The starting design was a nanobody (VHH) that sat against bacterial 8-oxo-dGTP diphosphatase, gripping an exposed loop while its CDR3 reached across the neighbouring strands. None of the binders described here was made or assayed, and all structures and outcomes are predictions.

Target sequence: MITVVAAIIRQDNTILLTRRKQGQWLAGYWEFPGSKLEDVETLQACLEREIHEELRLTVQAGDVVSTNIHTYDHATIRLVALETTIKEGSPVLTVHDDMAWVPVSRLLNYQLAPADIPVAQMLADR

Starting nanobody: EVQLVESGGGLVQAGGSLRLSCAASGRSISRYIMGWFRQAPGKERTFVARIEGKRGTTYYADSVKGRFTISRDNAKNTVYLQMNSLKPEDTAIYYCAAIENLYHSKGKEYWGQGTQVTVSS

Folding the sequences together gives this model.
């Protein structure tokens, strides 16, 4: 099982989505920014480090919003979405080619990466 | 870690066919999602086809559906791209690629060096 952390970064009533860059796998798909959990990191430390690297943001990871398990033919993925608060900075794209602050009600209007769809559905249902 | 080497590219007339091969070494291709990307001159690299899972489920870019077929031979640790009804628009460097997962972009990606396909009219 592979654990992935995803950041639910809010600004007012919107949530940050980022779009995967051309030339990569799933190019053009939107996702909550995040990372594969590696080594001995906590979920929070992994997310805080990765968001700083990818978006140049200093954030604080908060409570778990959802945990979703996706079983594919070749792997099982555990996606853990965490509430995430911006402590300092504004997003700067280093690995993505677009971003959007999206109202919760419109998250499912975006072409989301498959693992992110259940997270967006849960957020929209709240 | 896996190493990928493409072969089978070349010059072909429009309407013709080619079969690309991607020989993998170091790890079994069954551990990865395997695929093909291509990069036309002056353009960004784009997805062509992938094959994933124990059942070998396949996915294709719209521009190649019905003309291209991805397949694999786990015993030979090799992935293939059969390209039929080739068009000049299919001219590109074709790259074999492997990824551990698709679910947040953070899986290890592995890429071959590419093989040139040129389709003349």
């Amino acid at each position: 099982m592979i654990t992935v952390v995803a950041a639910i970064i809010r600004q007012d009533n919107t949530i940050l989505l980022t779009r995967r860059k051309q030339g990569q796998w799933l190019a053009g798909y939107w996702e909550f920014p995040g990372s594969k959990l590696e080594d001995v990191e906590t979920l929070q430390a992994c997310l805080e480090r990765e968001i700083h690297e990818e978006l140049r943001l200093t954030v604080q990871a908060g409570d778990v919003v959802s945990t979703n398990i996706h079983t594919y033919d070749h792997a099982t993925i555990r996606l853990v979405a965490l509430e995430t608060t911006i402590k300092e900075g504004s997003p700067v794209l280093t690995v993505h080619d677009d971003m959007a602050w999206v109202p919760v009600s419109r998250l499912l209007n975006y072409q989301l990466a498959p693992a992110d769809i259940p997270v967006a559905q849960m957020l929209a249902d709240r | 870690e896996v190493q990928l080497v493409e072969s089978g590219g070349g010059l072909v007339q429009a309407g013709g066919s080619l079969r690309l091969s991607c020989a993998a070494s170091g790890r079994s291709i069954s551990r990865y999602i395997m695929g093909w990307f291509r990069q036309a001159p002056g353009k960004e690299r784009t997805f062509v086809a992938r094959i994933e899972g124990k059942r070998g489920t396949t996915y294709y870019a719209d521009s190649v559906k019905g003309r291209f077929t991805i397949s694999r031979d786990n015993a030979k640790n090799t992935v293939y791209l059969q390209m039929n009804s080739l068009k000049p628009e299919d001219t590109a460097i074709y790259y074999c690629a492997a990824i551990e997962n698709l679910y947040h972009s953070k899986g290890k990606e592995y890429w071959g060096q590419g093989t040139q396909v040129t389709v003349s009219s």

Numbering runs sequentially along each chain and follows no antibody scheme. Target Trp25 was surrounded by binder Ile33, Phe37, Arg50, Ala97, Ile99, Leu102 and Glu109. Binder Tyr103 lay against target Tyr72, His74, Ile77 and Ala115, binder His104 hydrogen-bonded to target Asp116 and the Phe32 backbone, and binder Lys106 formed salt bridges with target Glu50 and Glu54.

## Trial 1

The edit p.Ile99Ala was expected to make little difference and was not kept. Alanine still touched target Trp25, suggesting that this contact did not need isoleucine's bulk.

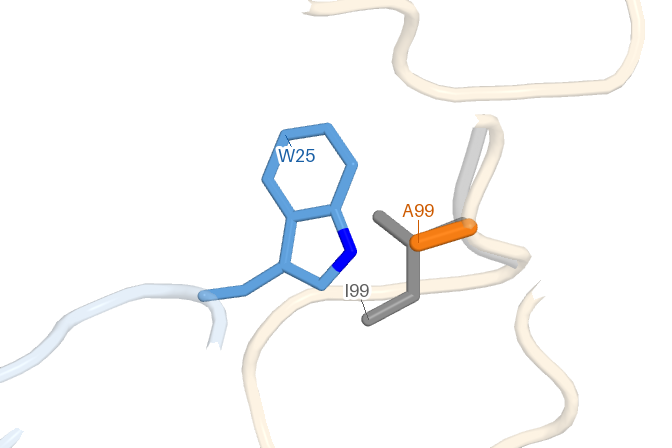
The edit p.Ile99Ala beside target Trp25, with the old side chain gray, the new one orange and the target blue. Throughout, dashed lines are the polar contacts of just the one model drawn; only those that persist from model to model count as bonds in the text.

## Trial 2

The edit p.Asn101Tyr was expected to help and gave the best design so far. Asparagine had only grazed target His74 and Ile77, whereas tyrosine rested against Ile2, Tyr72 and Ile77. Its ring probably covered this largely nonpolar patch better than a small amide could.

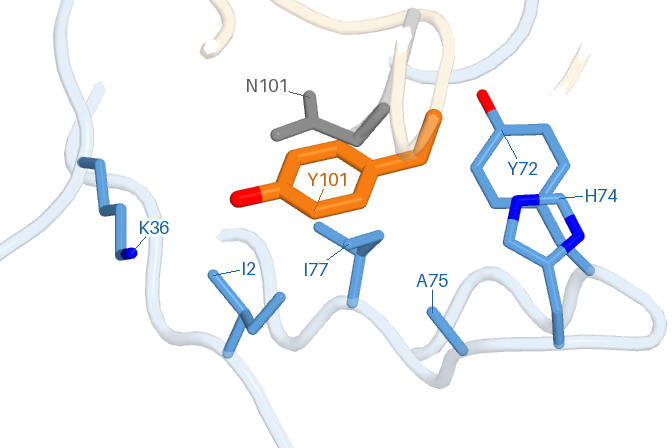
The edit p.Asn101Tyr among target Ile2, Tyr72 and Ile77.

## Trial 3

Together, p.Arg31Asn and p.Leu102Val were expected to hurt greatly and were discarded. No reliable binding arrangement emerged. Binder Arg31 had been peripheral, while Leu102 had contacted target Trp25, Leu26 and Tyr72, so shortening the leucine seemed the likelier cause, though neither edit was isolated.

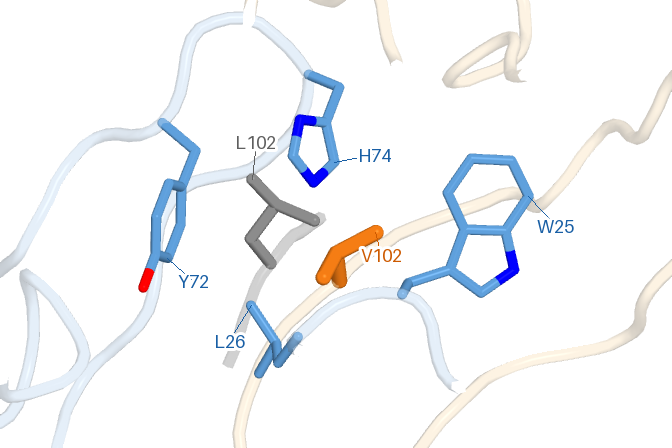
The edit p.Leu102Val near target Trp25, Leu26 and Tyr72.

## Trial 4

No appreciable change was expected from p.Ile99Val, which was not adopted. Valine preserved the contact with target Trp25, again suggesting that a smaller aliphatic side chain sufficed.

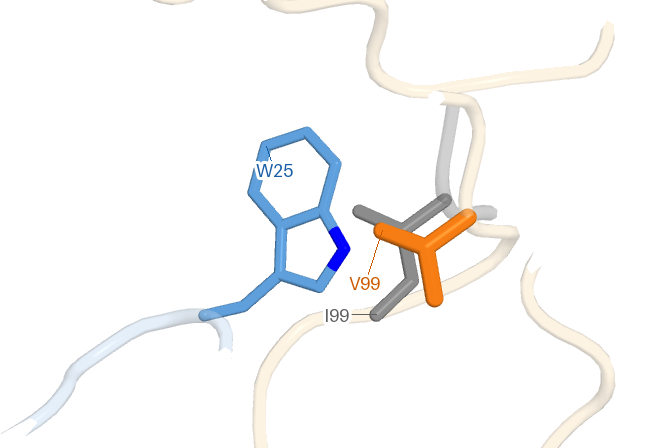
The edit p.Ile99Val beside target Trp25.

## Trial 5

The pair p.Gly35Leu and p.Glu100Pro was expected to hurt severely and was dropped. The nanobody could not be placed with confidence. Leucine may have crowded target Trp25, or proline, lacking an amide hydrogen, may have disrupted the backbone hydrogen bond to target His74.

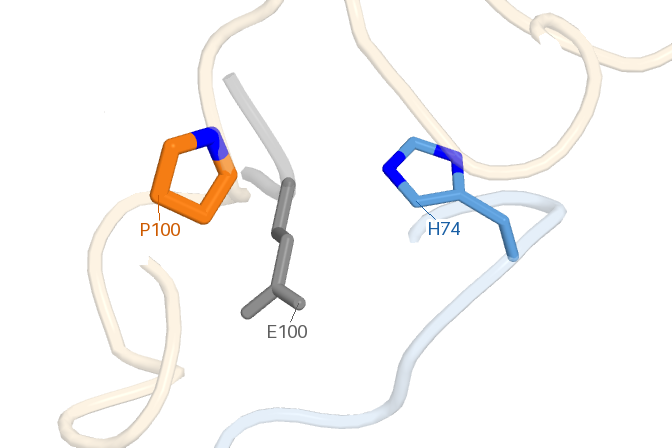
The edit p.Glu100Pro near target His74, laid onto the earlier pose.

## Trial 6

The edit p.His104Ile was expected to be roughly neutral and was left out. Histidine's hydrogen bonds to target Phe32 and Asp116 gave way to packing against target Leu79 and Ala115. This nonpolar contact, with a new salt bridge from binder Glu109 to target Arg20, may have offset the loss.

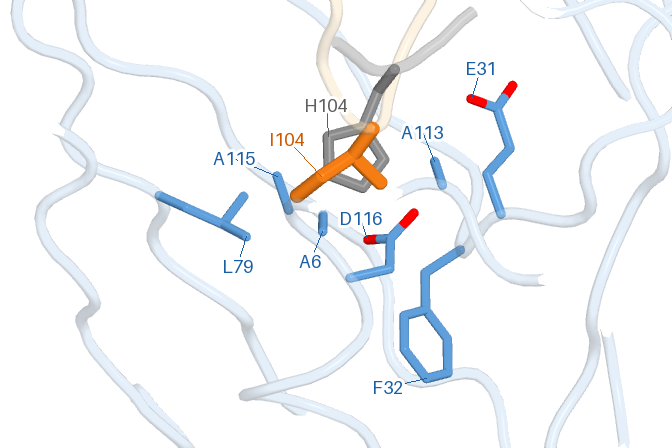
The edit p.His104Ile among target Phe32, Leu79, Ala115 and Asp116.

## Trial 7

In CDR2, p.Arg55Gly and p.Thr57Pro were expected to help, and both were carried forward. Arginine had brushed target Asp73, but neither new residue held a steady contact. Elsewhere, binder Glu52 gained packing with target Tyr72, and binder Tyr103 with target Leu26 and His70. The benefit was presumably indirect, perhaps through loop shape.

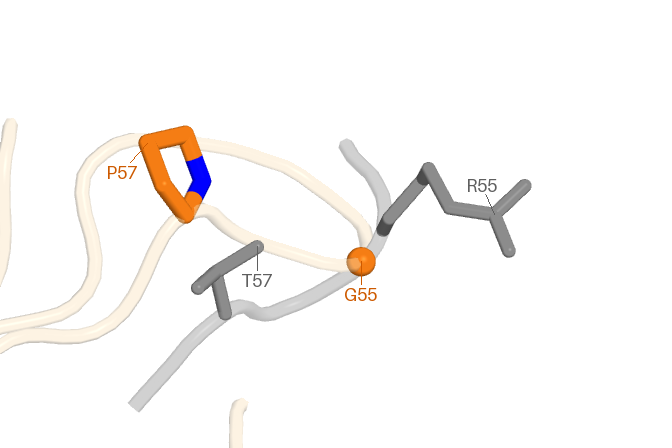
The edits p.Arg55Gly and p.Thr57Pro, with no target residue close enough to draw.

## Trial 8

Combining p.Ser30Leu with p.Ala98Phe was expected to hurt badly, so neither was kept. Leucine lost serine's faint contact with target His74, and phenylalanine, like alanine, scarcely reached target Trp25. Binder Tyr103 and His104 both lost packing, possibly because bulk at the base of CDR3 displaced the loop.

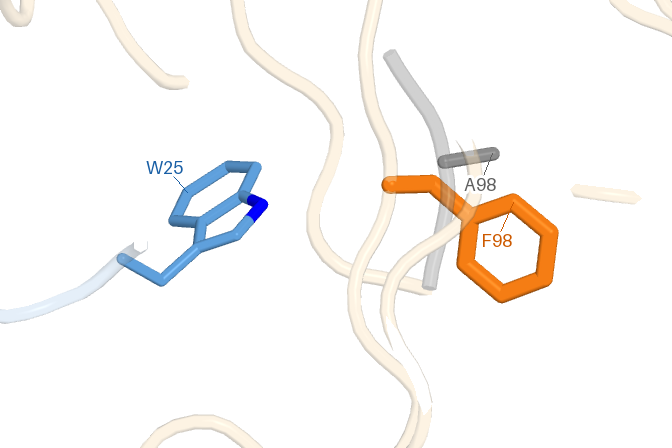
The edit p.Ala98Phe near target Trp25.

## Trial 9

The edits p.Met34Trp and p.Lys106Met were expected to hurt considerably and were rejected. Binder position 106 exchanged a salt bridge to target Glu50 for contact with target Trp25, while position 34 remained marginal to the interface. Either the lost charge or strain from the bulky new tryptophan could have been responsible.

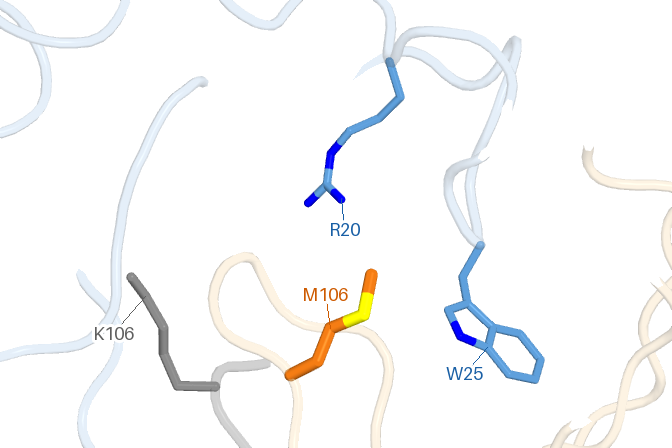
The edit p.Lys106Met near target Arg20 and Trp25, with the old binder laid onto the new pose.

## Trial 10

Made together, p.Met34Ile and p.Ile99Met were expected to hurt and were set aside. Both positions met target Trp25 much as before, and although binder His104 lost target Pro33, the contacts offered no clear explanation.

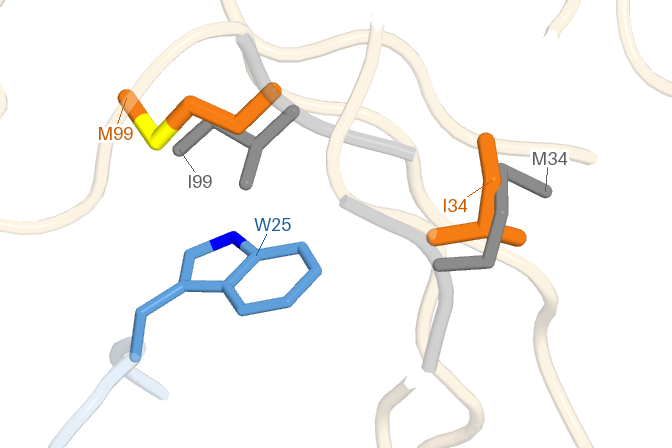
The edits p.Met34Ile and p.Ile99Met around target Trp25.

## Trial 11

The combination of p.Arg50Val and p.Ala97Leu was expected to hurt greatly and went no further. Both original residues had lain against target Trp25, and the variant had no dependable pose. Shrinking one wall of that pocket while enlarging another may have spoiled the fit.

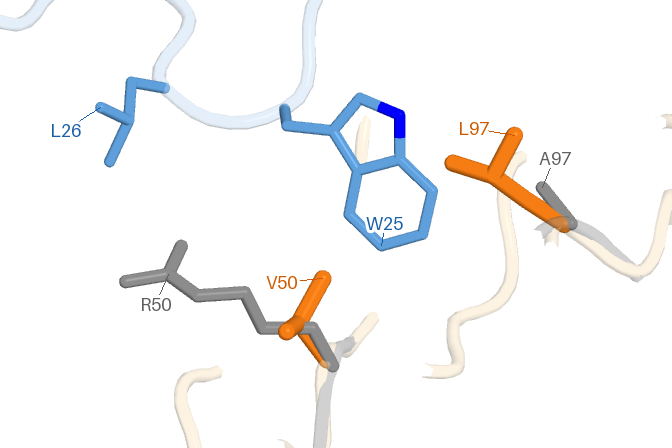
The edits p.Arg50Val and p.Ala97Leu near target Trp25 and Leu26, laid onto the earlier pose.

## Trial 12

Pairing p.Ile99Val with p.Glu109Asp was expected to help, yielding the best design so far. Valine stayed against target Trp25, while the shorter aspartate drew back from it. Binder Glu52 and Gly53 gained hydrogen bonds to target Asp73, although this brought two negative charges close. Valine alone had been neutral in an earlier design, which hinted at a role for the aspartate or the combination.

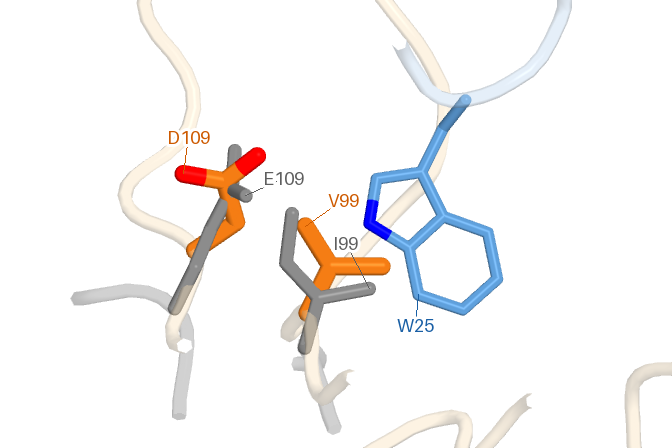
The edits p.Ile99Val and p.Glu109Asp beside target Trp25.

## Trial 13

The edits p.Val99Pro and p.Tyr101Ser were expected to hurt severely and were discarded. The nanobody changed pose. Proline still met target Trp25, but serine lay by target Arg20, Gln24 and Trp25, away from the strand surface that tyrosine had covered. Losing the ring or constraining the backbone could have prompted the shift.

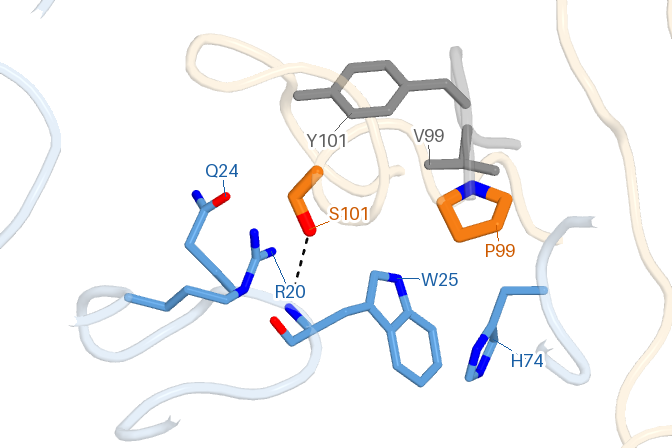
The edits p.Val99Pro and p.Tyr101Ser near target Arg20, Gln24, Trp25 and His74, with the old binder laid onto the new pose.

## Trial 14

On its own, p.Ala98Arg was expected to hurt badly and was not kept. Alanine had hardly touched target Trp25, yet arginine left no credible pose. Taken with the phenylalanine variant, this suggested that the position had little spare room.

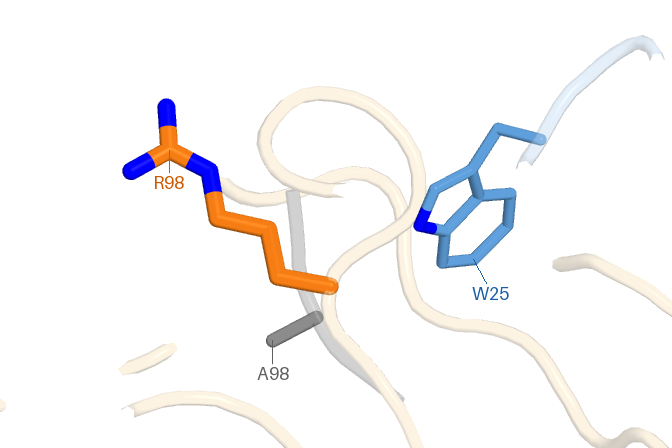
The edit p.Ala98Arg near target Trp25, laid onto the earlier pose.

## Trial 15

Jointly, p.Val99Ile and p.Tyr103Phe were expected to hurt greatly, and both were dropped. Isoleucine maintained contact with target Trp25. Phenylalanine still lay against target His70, Pro114 and Ala115 but could not make tyrosine's hydrogen bond to His70, and CDR2 also lost contacts. Since isoleucine and valine had earlier been interchangeable, the missing hydroxyl was the more plausible cause.

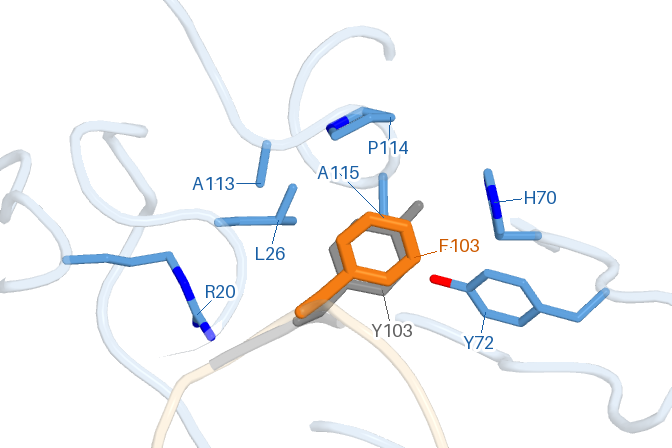
The edit p.Tyr103Phe among target His70, Pro114 and Ala115.

## Trial 16

The pair p.Arg31Asn and p.Lys106His was expected to help and entered the best design so far. Binder position 31 remained peripheral. Lysine's salt bridges to target Glu50 and Glu53 were replaced by histidine's packing against target Arg20, Val95 and His96 and its hydrogen bonds to target Glu31 and His96. Binder Lys108 also gained a salt bridge to target Glu38. The compact polar ring probably suited this site, although its effect was not isolated.

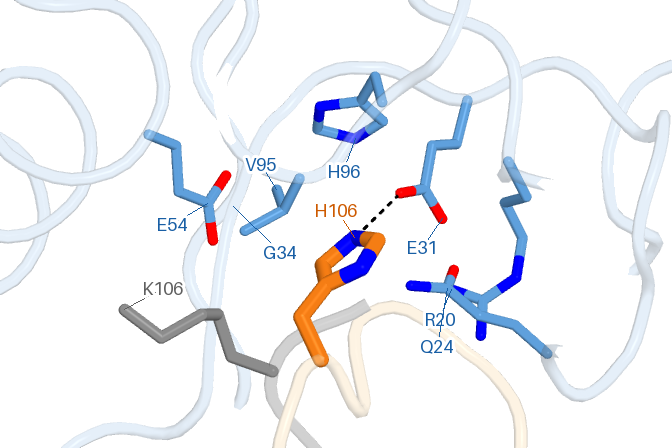
The edit p.Lys106His among target Arg20, Glu31, Val95 and His96.

## Trial 17

Introducing p.Glu100Trp with p.Tyr101Ser was expected to hurt substantially, and neither was retained. Tryptophan took over tyrosine's contacts with target Ile2, Val4, Lys36 and Ile77, while serine barely reached the surface. Binder Ser105 and His106 lost hydrogen bonds, suggesting that covering the patch from the adjacent position disturbed the rest of CDR3.

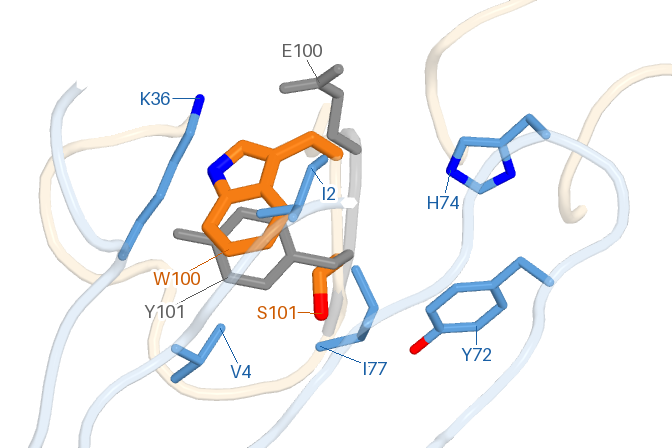
The edits p.Glu100Trp and p.Tyr101Ser near target Ile2, Val4, Lys36 and Ile77.

## Trial 18

The edits p.Gly53Gln and p.Tyr101Ile were expected to hurt severely and were rejected. Glutamine, like glycine, only skimmed the target. Isoleucine kept target Ile2 and Ile77 but missed Val4 and Lys36, and binder Glu100 lost its backbone hydrogen bond to target His74. Isoleucine's shorter reach or the loss of glycine's flexibility may have contributed.

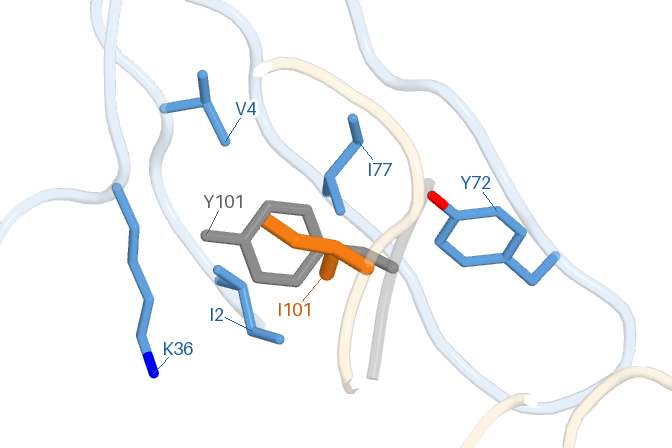
The edit p.Tyr101Ile among target Ile2, Val4, Lys36 and Ile77.

## The resulting design

The overall best design came from trial 16 and was predicted to be far better than the start. It carried p.Arg31Asn, p.Arg55Gly, p.Thr57Pro, p.Ile99Val, p.Asn101Tyr, p.Lys106His and p.Glu109Asp.

Final nanobody: EVQLVESGGGLVQAGGSLRLSCAASGRSISNYIMGWFRQAPGKERTFVARIEGKGGPTYYADSVKGRFTISRDNAKNTVYLQMNSLKPEDTAIYYCAAVEYLYHSHGKDYWGQGTQVTVSS

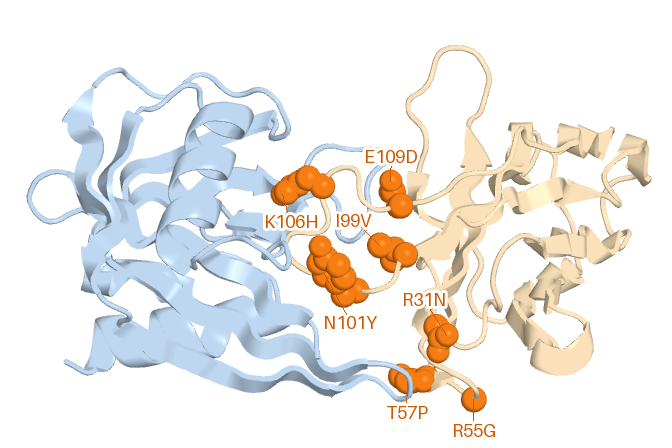
The final complex, with the target pale blue, the binder pale orange and the changed side chains as orange spheres.

The predictions favored a binder that enclosed target Trp25 with Ile33, Phe37, Arg50, Ala97, Leu102, Asp109 and a modest aliphatic residue at position 99. Along the binder's CDR3, they favored tyrosine at 101 to cover target Ile2, Val4 and Ile77, tyrosine at 103 beside target His70, and histidine at 106 near target Glu31 and His96. Binder position 104 accepted either hydrogen-bonding histidine or nonpolar isoleucine, and Gly55 with Pro57 appeared to help indirectly.

The predictions argued against bulk at binder position 98. With less certainty, because those edits came in pairs, they also disfavored smaller residues at 101 or 102, removal of the hydroxyl at 103, proline at 99 or 100, and reshaping of the pocket around target Trp25.